# An antibody Fv against ribosomal protein bS6

The surface covered by this antibody brought together a helix, a neighbouring strand and adjoining loops. Helix and strand presented a patch of aromatic and aliphatic side chains, bordered by arginines, a histidine, a glutamate and a loop tyrosine. It belonged to the small ribosomal subunit protein bS6 from Chlamydiota. All structures and binding outcomes described here were computed, and none was measured.

Target sequence: MKKKTGQLYEGAYVFSVTLSEDARRKALEKVTSGITNYGGEVLKIHDQGRKKLAYTIRGAREGYYYFIYFTVAPEAIAELWREYHLNEDLLRFMTLKASAVKEVLEFATLPE

Starting Fv: VH: EVQLLESGGGLVQPGGSLRLSCAASGFTFSEYDMNWVRQAPGKGLEWVSSISHRGRRTYYADSVKGRFTISRDNSKNTLYLQMNSLRAEDTAVYYCAGALYHGAMEVWGQGTTVTVSS VL: DIQMTQSPSSLSASVGDRVTITCRSSQRVDKFLNWYQQKPGKAPKLLIFVASYLQSGVPSRFRGSGSETDFTLTISGLQPEDSATYYCQQTVNDFPTFGGGTKVEIK

This is the structural model for those sequences.
């Protein structure tokens, strides 16, 4: 059992707004299951909600944003990206090495 | 062995048409977004057109929009570029290129030359 | 619509030198920036993608860095076979654009 053999990553994920709430949940599960299938561990998921895109991406002007902190062997990144590329529900993704998990969500500074 | 092979280039008069083909082998063509990129003599690379891996979405540079049509046939592992209303400034080597991650073109053909001249 | 400006347009350096090429975008492109190498008469070859990820088979003397609008390709320990033209490319949107290129020559 080697809990700290993987590299820590921060992943950003943008899903299509055309997904039903149930379909979006399943699409997110596909992303997280991909990580664990490669021996990684999902540490934190930040749901950022529905947002406008800075650019039109695959014809979409909005998306559902998630940030995920996870560990996985660096060798698995290319295979994960292949799976993400083929995923029609996933408009955009980005994977960056991280030094720490951001456990604190934005404090209740959101306008009411 | 991973290969892309372009064909269909040649000499054509302004206003003419050509159809370029790009045959793929040695990899799963249907997983790749495909691109046409051209390079005029002595000049840099210019993106021309892209088509998504299932062919659902197509994109064109402004300089060719309305004149060029990209298409693919995944059952034949082939990419196409129909070029109509050709102009002298379309003279270039045309490359096909495949992208799997973030638009990064990791597979390239050797190019086919299109010359538009009277 | 996103313009990519490379600097310098050309340079001359000796084997063993550290060479730095910059690429600046007219708009923010996050890390969606790729680098290509092209030798005369040959197709381009992908070197770096997503600003800093080294493509398989590319020597470790190549390093990419940067984000947002300012990006750098560094060759540490220049080799004769690195004589080529280098291009950056943004892919932040559906309309990728290439930089104008930087020609690297060996003295």
């Amino acid at each position: 059992m080697k809990k700290k053999t993987g590299q820590l990553y921060e992943g950003a994920y943008v899903f299509s707004v055309t997904l039903s709430e149930d379909a979006r949940r399943k699409a997110l599960e596909k992303v997280t299951s991909g990580i664990t299938n490669y021996g990684g561990e999902v540490l934190k998921i930040h749901d950022q909600g529905r947002k406008k895109l800075a650019y039109t991406i695959r014809g979409a002007r909005e998306g559902y944003y998630y940030f995920i902190y996870f560990t996985v062997a660096p060798e698995a990144i290319a295979e994960l990206w292949r799976e993400y590329h083929l995923n029609e529900d996933l408009l955009r993704f980005m994977t960056l090495k991280a030094s720490a998990v951001k456990e604190v969500l934005e404090f209740a500074t959101l306008p009411e | 062995e991973v290969q892309l092979l372009e064909s269909g280039g040649g000499l054509v008069q302004p206003g003419g048409s050509l159809r370029l083909s790009c045959a793929a082998s040695g990899f799963t063509f249907s997983e790749y977004d495909m691109n046409w990129v051209r390079q005029a003599p002595g000049k840099g690379l210019e993106w021309v057109s892209s088509i998504s891996h299932r062919g659902r979405r197509t994109y064109y540079a402004d300089s060719v929009k309305g004149r060029f049509t990209i298409s693919r046939d995944n059952s034949k592992n082939t990419l196409y570029l129909q070029m109509n209303s050709l102009r002298a400034e379309d003279t270039a080597v045309y490359y096909c290129a495949g992208a799997l991650y973030h638009g990064a073109m990791e597979v390239w053909g050797q190019g086919t030359t299109v010359t538009v001249s009277s | 619509d996103i313009q990519m400006t490379q600097s310098p347009s050309s340079l001359s350096a000796s084997v063993g030198d550290r060479v730095t090429i910059t690429c600046r975008s007219s708009q923010r492109v996050d890390k969606f920036l790729n680098w290509y190498q092209q030798k005369p008469g040959k197709a381009p070859k992908l070197l770096i993608f997503v600003a800093s990820y080294l493509q398989s088979g590319v020597p470790s003397r190549f390093r990419g860095s940067g984000s947002e609008t300012d990006f750098t390709l560094t060759i540490s320990g220049l080799q004769p076979e690195d004589s080529a033209t280098y291009y950056c490319q943004q892919t932040v949107n559906d309309f990728p654009t290439f930089g104008g290129g930087t020609k690297v020559e060996i003295k």

Binder residues carry H: for the heavy chain or L: for the light chain, and target residues have no prefix. Numbering runs sequentially along each chain.

In the starting model, CDR-H3 lay against Trp81, Arg82, His85 and Phe93, while the other heavy-chain loops reached Leu86, Glu88 and Arg58. The light chain covered the strand from Arg92 to Leu96 and the loop around Tyr55. Each mutant was made from the current lead, the best design up to that point, and compared with it.

## H:Ala99Glu

The predicted outcome of H:Ala99Glu was better engagement of the target. This CDR-H3 position only grazed His85, whether as alanine or glutamate. Nearby, H:Tyr101 gained packing against Phe93, while H:Leu100 lost its packing on His85 and H:Arg54 its salt bridge to Glu88. The contacts left the gain unexplained, although an indirect effect on loop shape was possible. The mutant became the current lead.

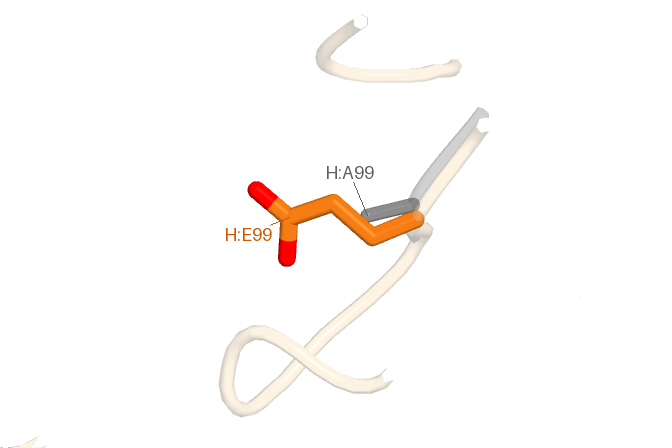
H:Ala99Glu, with the old side chain gray and the new one orange; target residues, blue in the close-ups, are here too distant to be drawn. The close-ups each come from a single predicted structure, whose polar contacts are dashed; the text counts only contacts that most of the models share.

## H:Tyr59Asn + L:Phe32Leu + L:Tyr53Phe

In the modelled complex, H:Tyr59Asn + L:Phe32Leu + L:Tyr53Phe bound less favorably than the current lead. H:Asn59 gave up a marginal contact with Arg58, while L:Leu32 still lay against Arg92 and Met94. In CDR-L2, L:Phe53 kept its ring on Trp81 but lacked the hydroxyl that had bonded to the Thr95 backbone. A restored salt bridge from H:Arg54 to Glu88 and a new hydrogen bond from L:Asp94 to the Gly59 backbone did not compensate. The changes were dropped together, their separate costs unresolved.

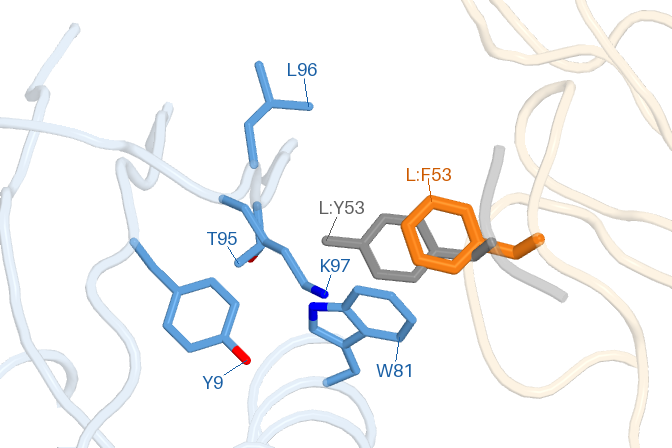
L:Tyr53Phe with target residues Tyr9, Trp81, Thr95, Leu96 and Lys97.

## L:Phe32Leu

With L:Phe32Leu alone, predicted affinity decreased relative to the current lead. Both side chains at this CDR-L1 position touched Arg92 and Met94, so the difference probably lay in the quality of packing. A flat aromatic ring offers arginine and methionine a broad, polarizable face that leucine cannot supply. The change may also have contributed to the preceding loss, and phenylalanine was retained.

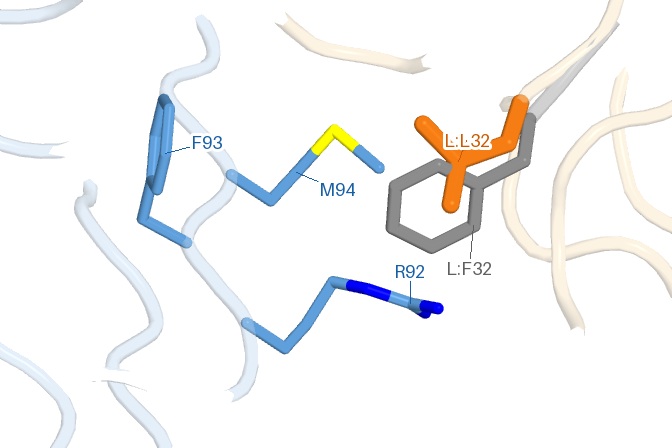
L:Phe32Leu beside target residues Arg92, Phe93 and Met94.

## L:Arg28Ala

Upon L:Arg28Ala, the complex was predicted to form about as readily as before. This CDR-L1 residue bonded to Tyr55 through its backbone, which alanine could do equally well, suggesting that the long side chain was dispensable. Elsewhere, H:Arg54 replaced H:Arg57 as a salt-bridge partner of Glu88, and L:Lys31 lost contact with Met94. The change was not carried forward.

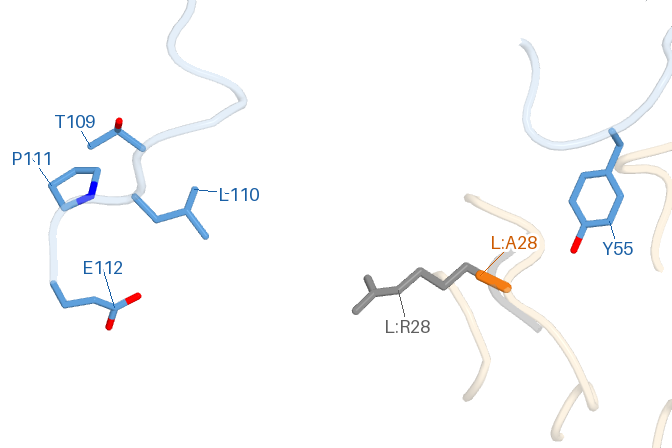
L:Arg28Ala with target residues Tyr55 and Thr109 to Glu112.

## H:Asp33Asn + L:Lys31Arg + L:Thr91Ile

The computed outcome of H:Asp33Asn + L:Lys31Arg + L:Thr91Ile was a large loss of engagement. In the current lead, H:Asp33 rested on His85, L:Lys31 lay across Met94 and Leu96, and L:Thr91 just reached Arg92. The mutant could not be placed reliably on the target, so its contacts were unknown. The rejected set removed a negative charge and enlarged both light-chain side chains, but no single change could be blamed.

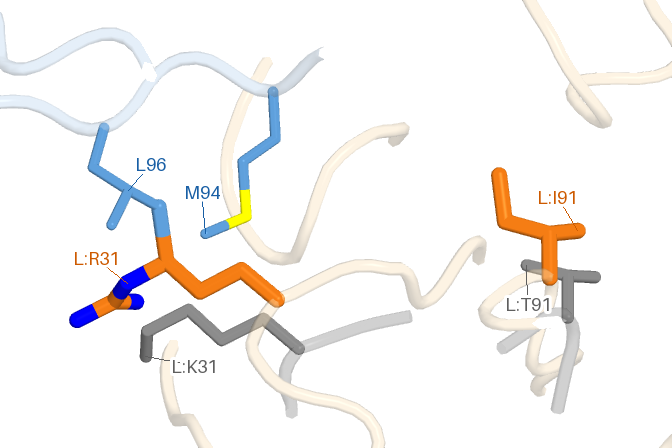
L:Lys31Arg and L:Thr91Ile with target residues Met94 and Leu96.

## H:Asp33Ser

In simulations, the H:Asp33Ser mutant bound about as favorably as the current lead. The smaller CDR-H1 side chain only brushed His85, where aspartate had packed against it, and H:Arg54 regained its salt bridge to Glu88. A negative charge at H:33 therefore seemed unnecessary. With no clear gain, aspartate stayed.

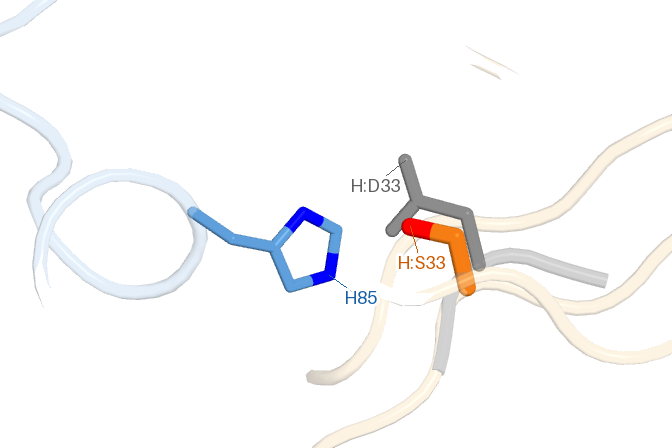
H:Asp33Ser next to target residue His85.

## H:Leu100Tyr

For H:Leu100Tyr, predicted affinity fell below that of the current lead. Leucine at this CDR-H3 position had lain against Arg82 and bonded to His85 through its backbone. Tyrosine kept both interactions, adding a hydrogen bond to Arg82 and packing on His85, while H:Arg56 paired with Glu88. These richer contacts did not explain the loss. The rigid ring may have been awkward to accommodate beside the helix, and leucine was kept.

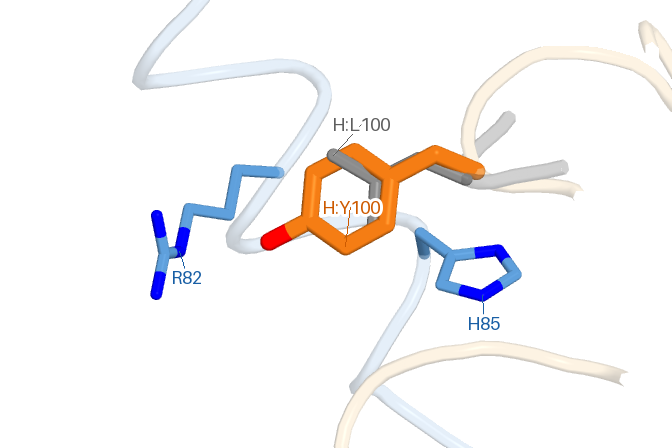
H:Leu100Tyr with target residues Arg82 and His85.

## H:Tyr59Asp + H:Leu100Ile + L:Asp94Ser

Upon H:Tyr59Asp + H:Leu100Ile + L:Asp94Ser, the complex was expected to form far less readily. Previously, H:Tyr59 had grazed Arg58, H:Leu100 had engaged Arg82 and His85, and L:Asp94 in CDR-L3 had packed against Ile57 while bonding to the Arg58 backbone. No dependable binding geometry emerged for the mutant, and it was discarded. Altering the partners of both helix and loop may have been too disruptive, but the effects could not be separated.

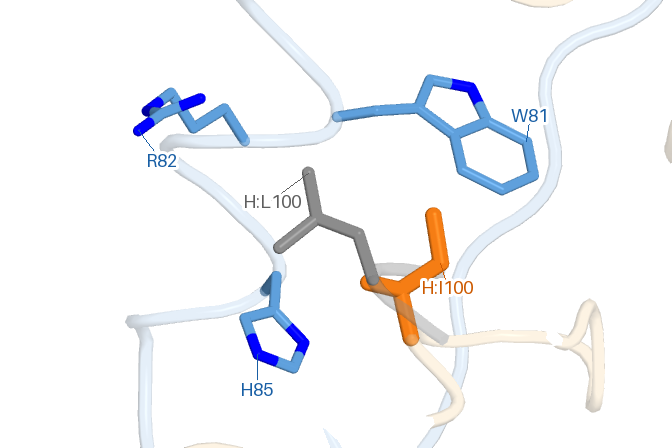
H:Leu100Ile with target residues Trp81, Arg82 and His85.

## H:Tyr101Trp

The predicted result of H:Tyr101Trp was a loss of engagement. Tyrosine had packed against Trp81 and Phe93, whereas tryptophan touched Trp81 and Arg82. The larger indole apparently fitted this aromatic patch less well, and the return of the salt bridge between H:Arg54 and Glu88 did not make up the difference. Tyrosine remained in CDR-H3.

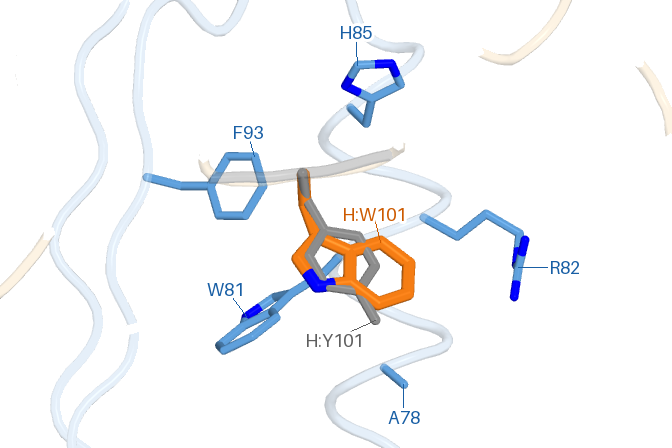
H:Tyr101Trp among target residues Ala78, Trp81, Arg82, His85 and Phe93.

## H:Leu100His + L:Phe32Glu + L:Asp94Leu

In simulations, H:Leu100His + L:Phe32Glu + L:Asp94Leu bound far less favorably than the current lead. The original residues had met the helix at Arg82 and His85, the strand at Arg92 and Met94, and the loop at Ile57 and Arg58. The mutant had no trustworthy placement and was set aside. Losing the ring beside Met94 or the hydrogen bond to the Arg58 backbone could have mattered, though neither was isolated here.

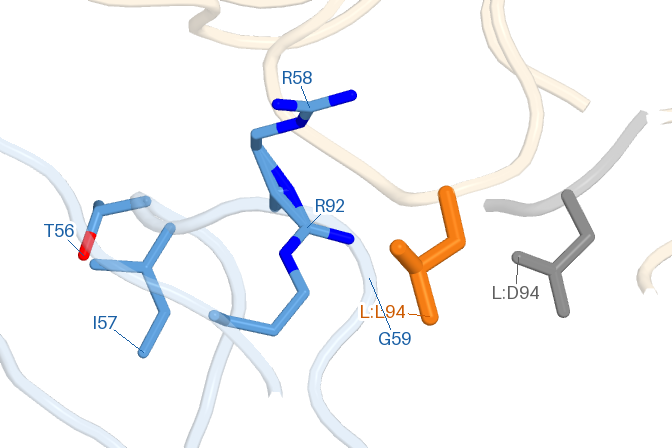
L:Asp94Leu with target residues Thr56 to Gly59 and Arg92.

## H:His102Phe

With H:His102Phe, predicted affinity increased relative to the current lead. Both residues packed from CDR-H3 against Trp81 and Phe93. Phenylalanine probably suited these nonpolar neighbours better, since it can be buried without the cost of stripping water from imidazole nitrogens. H:Arg54 regained its salt bridge to Glu88, while H:Tyr101 lost contact with Phe93 and L:Lys31 with Met94. This mutant, which also carried H:Ala99Glu, became the current lead.

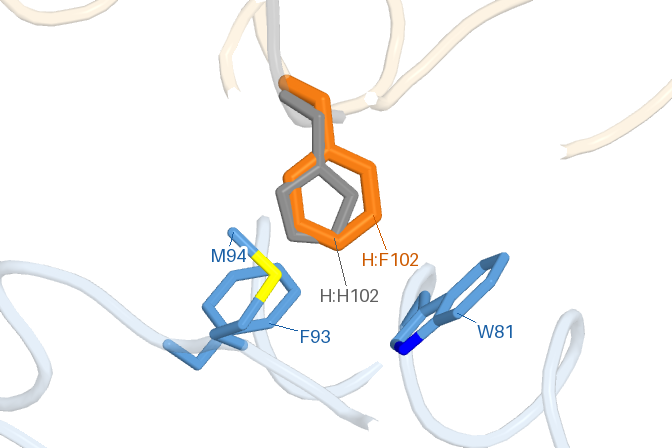
H:His102Phe with target residues Trp81, Phe93 and Met94.

## L:Asn93Leu

Upon L:Asn93Leu, the complex was predicted to form far less readily. Asparagine had rested against Tyr55, but the mutant's model was too uncertain to show what leucine did. That contact alone did not account for so large a loss. The amide may have helped hold CDR-L3 in shape for its neighbours, L:Val92 and L:Asp94, which both formed hydrogen bonds to the target. Asparagine was kept.

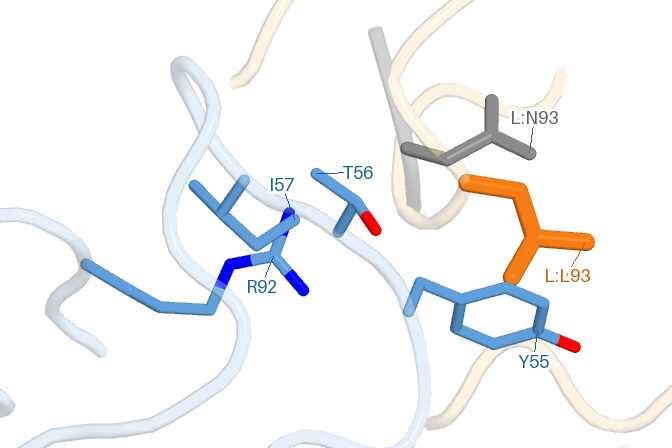
L:Asn93Leu, overlaid on the earlier design's pose, with target residues Tyr55, Thr56, Ile57 and Arg92.

## H:Asp33Glu

The computed outcome of H:Asp33Glu was essentially unchanged engagement. The longer glutamate packed against His85, which aspartate by now only skimmed, while L:Asp30 lost a contact with Pro111. Together with the serine result, this suggested a tolerant position. The change was not adopted.

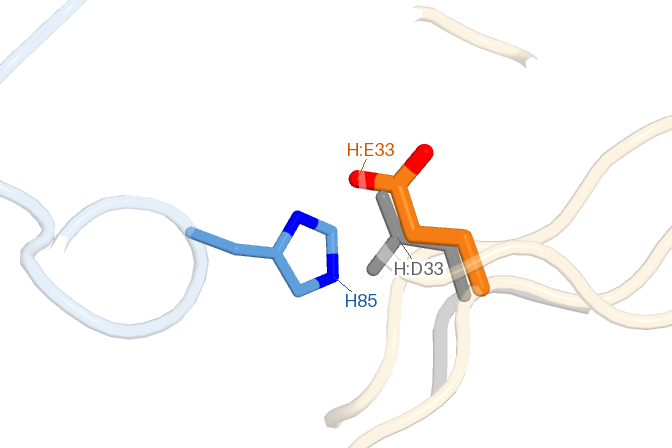
H:Asp33Glu next to target residue His85.

## H:Arg57Tyr + L:Tyr53Ile + L:Asp94Ser

In the modelled complex, H:Arg57Tyr + L:Tyr53Ile + L:Asp94Ser bound far less favorably than the current lead. H:Arg57 had lain against Arg58, L:Tyr53 had engaged Trp81 and the Thr95 backbone, and L:Asp94 had bonded to the Arg58 backbone. No reliable arrangement was found for the mutant, which was rejected. Disturbing both hydrogen bonds to the target's backbone was a plausible but unproven cause.

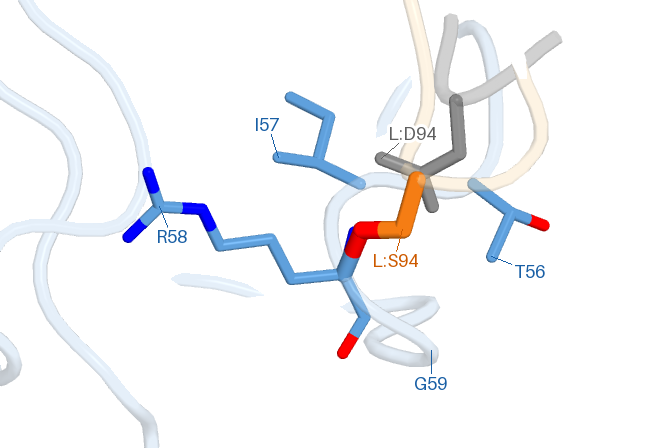
L:Asp94Ser with target residues Thr56 to Gly59.

## H:Leu100Lys

For H:Leu100Lys, predicted affinity roughly matched that of the current lead. Lysine kept the packing against Arg82 and the backbone bond to His85, despite bringing a positive charge near that arginine. Packing on His85 passed to H:Tyr101, while H:Glu31 lost its hydrogen bond to His85, H:Arg54 its salt bridge to Glu88, and L:Asp30 its contact with Pro111. The flexible hydrocarbon stem apparently stood in for leucine better than a tyrosine ring had, but leucine stayed.

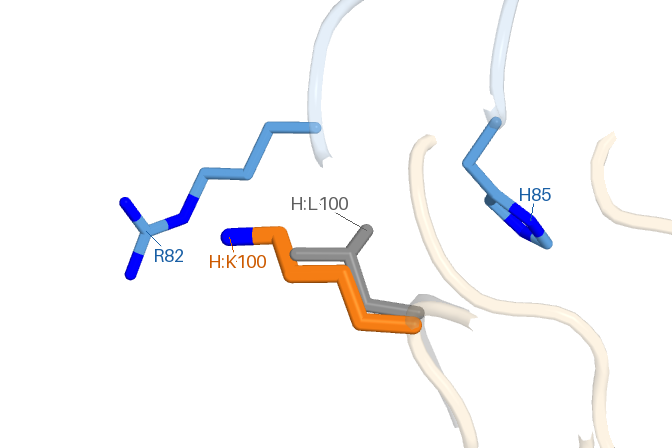
H:Leu100Lys with target residues Arg82 and His85.

## H:Arg57Tyr + L:Phe32Tyr + L:Pro96Trp

Upon H:Arg57Tyr + L:Phe32Tyr + L:Pro96Trp, the complex was predicted to form more readily. L:Tyr32 preserved the aromatic packing against Arg92 and Met94 and added a hydrogen bond to the Phe93 backbone. H:Tyr57 still lay against Arg58, now without a like charge, and neither residue at L:96 made lasting contact with the target. Elsewhere, H:Arg56 paired with Glu88, H:Tyr59 settled against Arg58, and H:Tyr101 returned to Phe93. The new hydrogen bond and reduced repulsion may both have helped, but credit belonged to the set, which was carried forward whole.

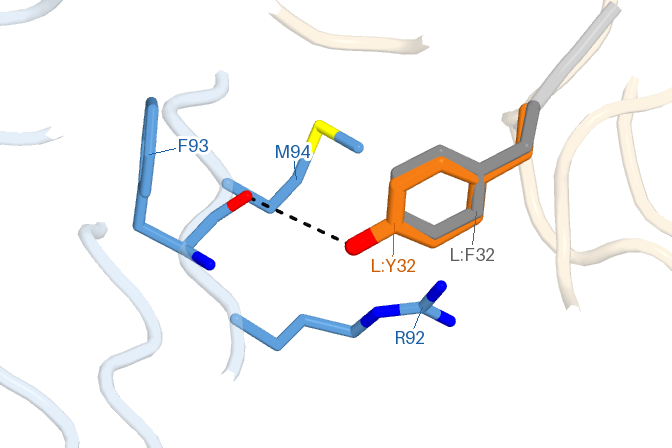
L:Phe32Tyr beside target residues Arg92, Phe93 and Met94.

## The resulting Fv

The best design overall carried H:Arg57Tyr + H:Ala99Glu + H:His102Phe + L:Phe32Tyr + L:Pro96Trp and was predicted to bind far better than the starting Fv.

Final Fv: VH: EVQLLESGGGLVQPGGSLRLSCAASGFTFSEYDMNWVRQAPGKGLEWVSSISHRGRYTYYADSVKGRFTISRDNSKNTLYLQMNSLRAEDTAVYYCAGELYFGAMEVWGQGTTVTVSS VL: DIQMTQSPSSLSASVGDRVTITCRSSQRVDKYLNWYQQKPGKAPKLLIFVASYLQSGVPSRFRGSGSETDFTLTISGLQPEDSATYYCQQTVNDFWTFGGGTKVEIK

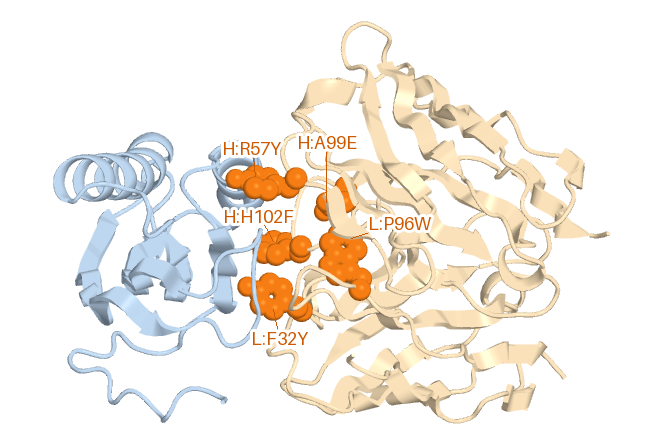
The whole final complex, with the target pale blue, the binder pale orange and side chains that differ from the start as orange spheres.

## What this surface asked of a binder

The predictions favored aromatic rings over Trp81, Phe93 and Met94: phenylalanine rather than histidine at H:102, tyrosine rather than tryptophan at H:101, and a ring rather than leucine at L:32. In the best model, L:Tyr32, L:Tyr53 and L:Asp94 also bonded to the target's backbone, CDR-H2 arginines paired with Glu88, and CDR-H2 tyrosines lay against Arg58. Glutamate was preferred to alanine at H:99 for reasons the contacts did not reveal.

There was latitude for serine or glutamate at H:33, alanine at L:28 and lysine at H:100. The predictions argued against tyrosine at H:100 and strongly against leucine in place of L:Asn93. They also favored leaving L:Asp94 and L:Tyr53 alone, although these were only ever changed alongside other residues.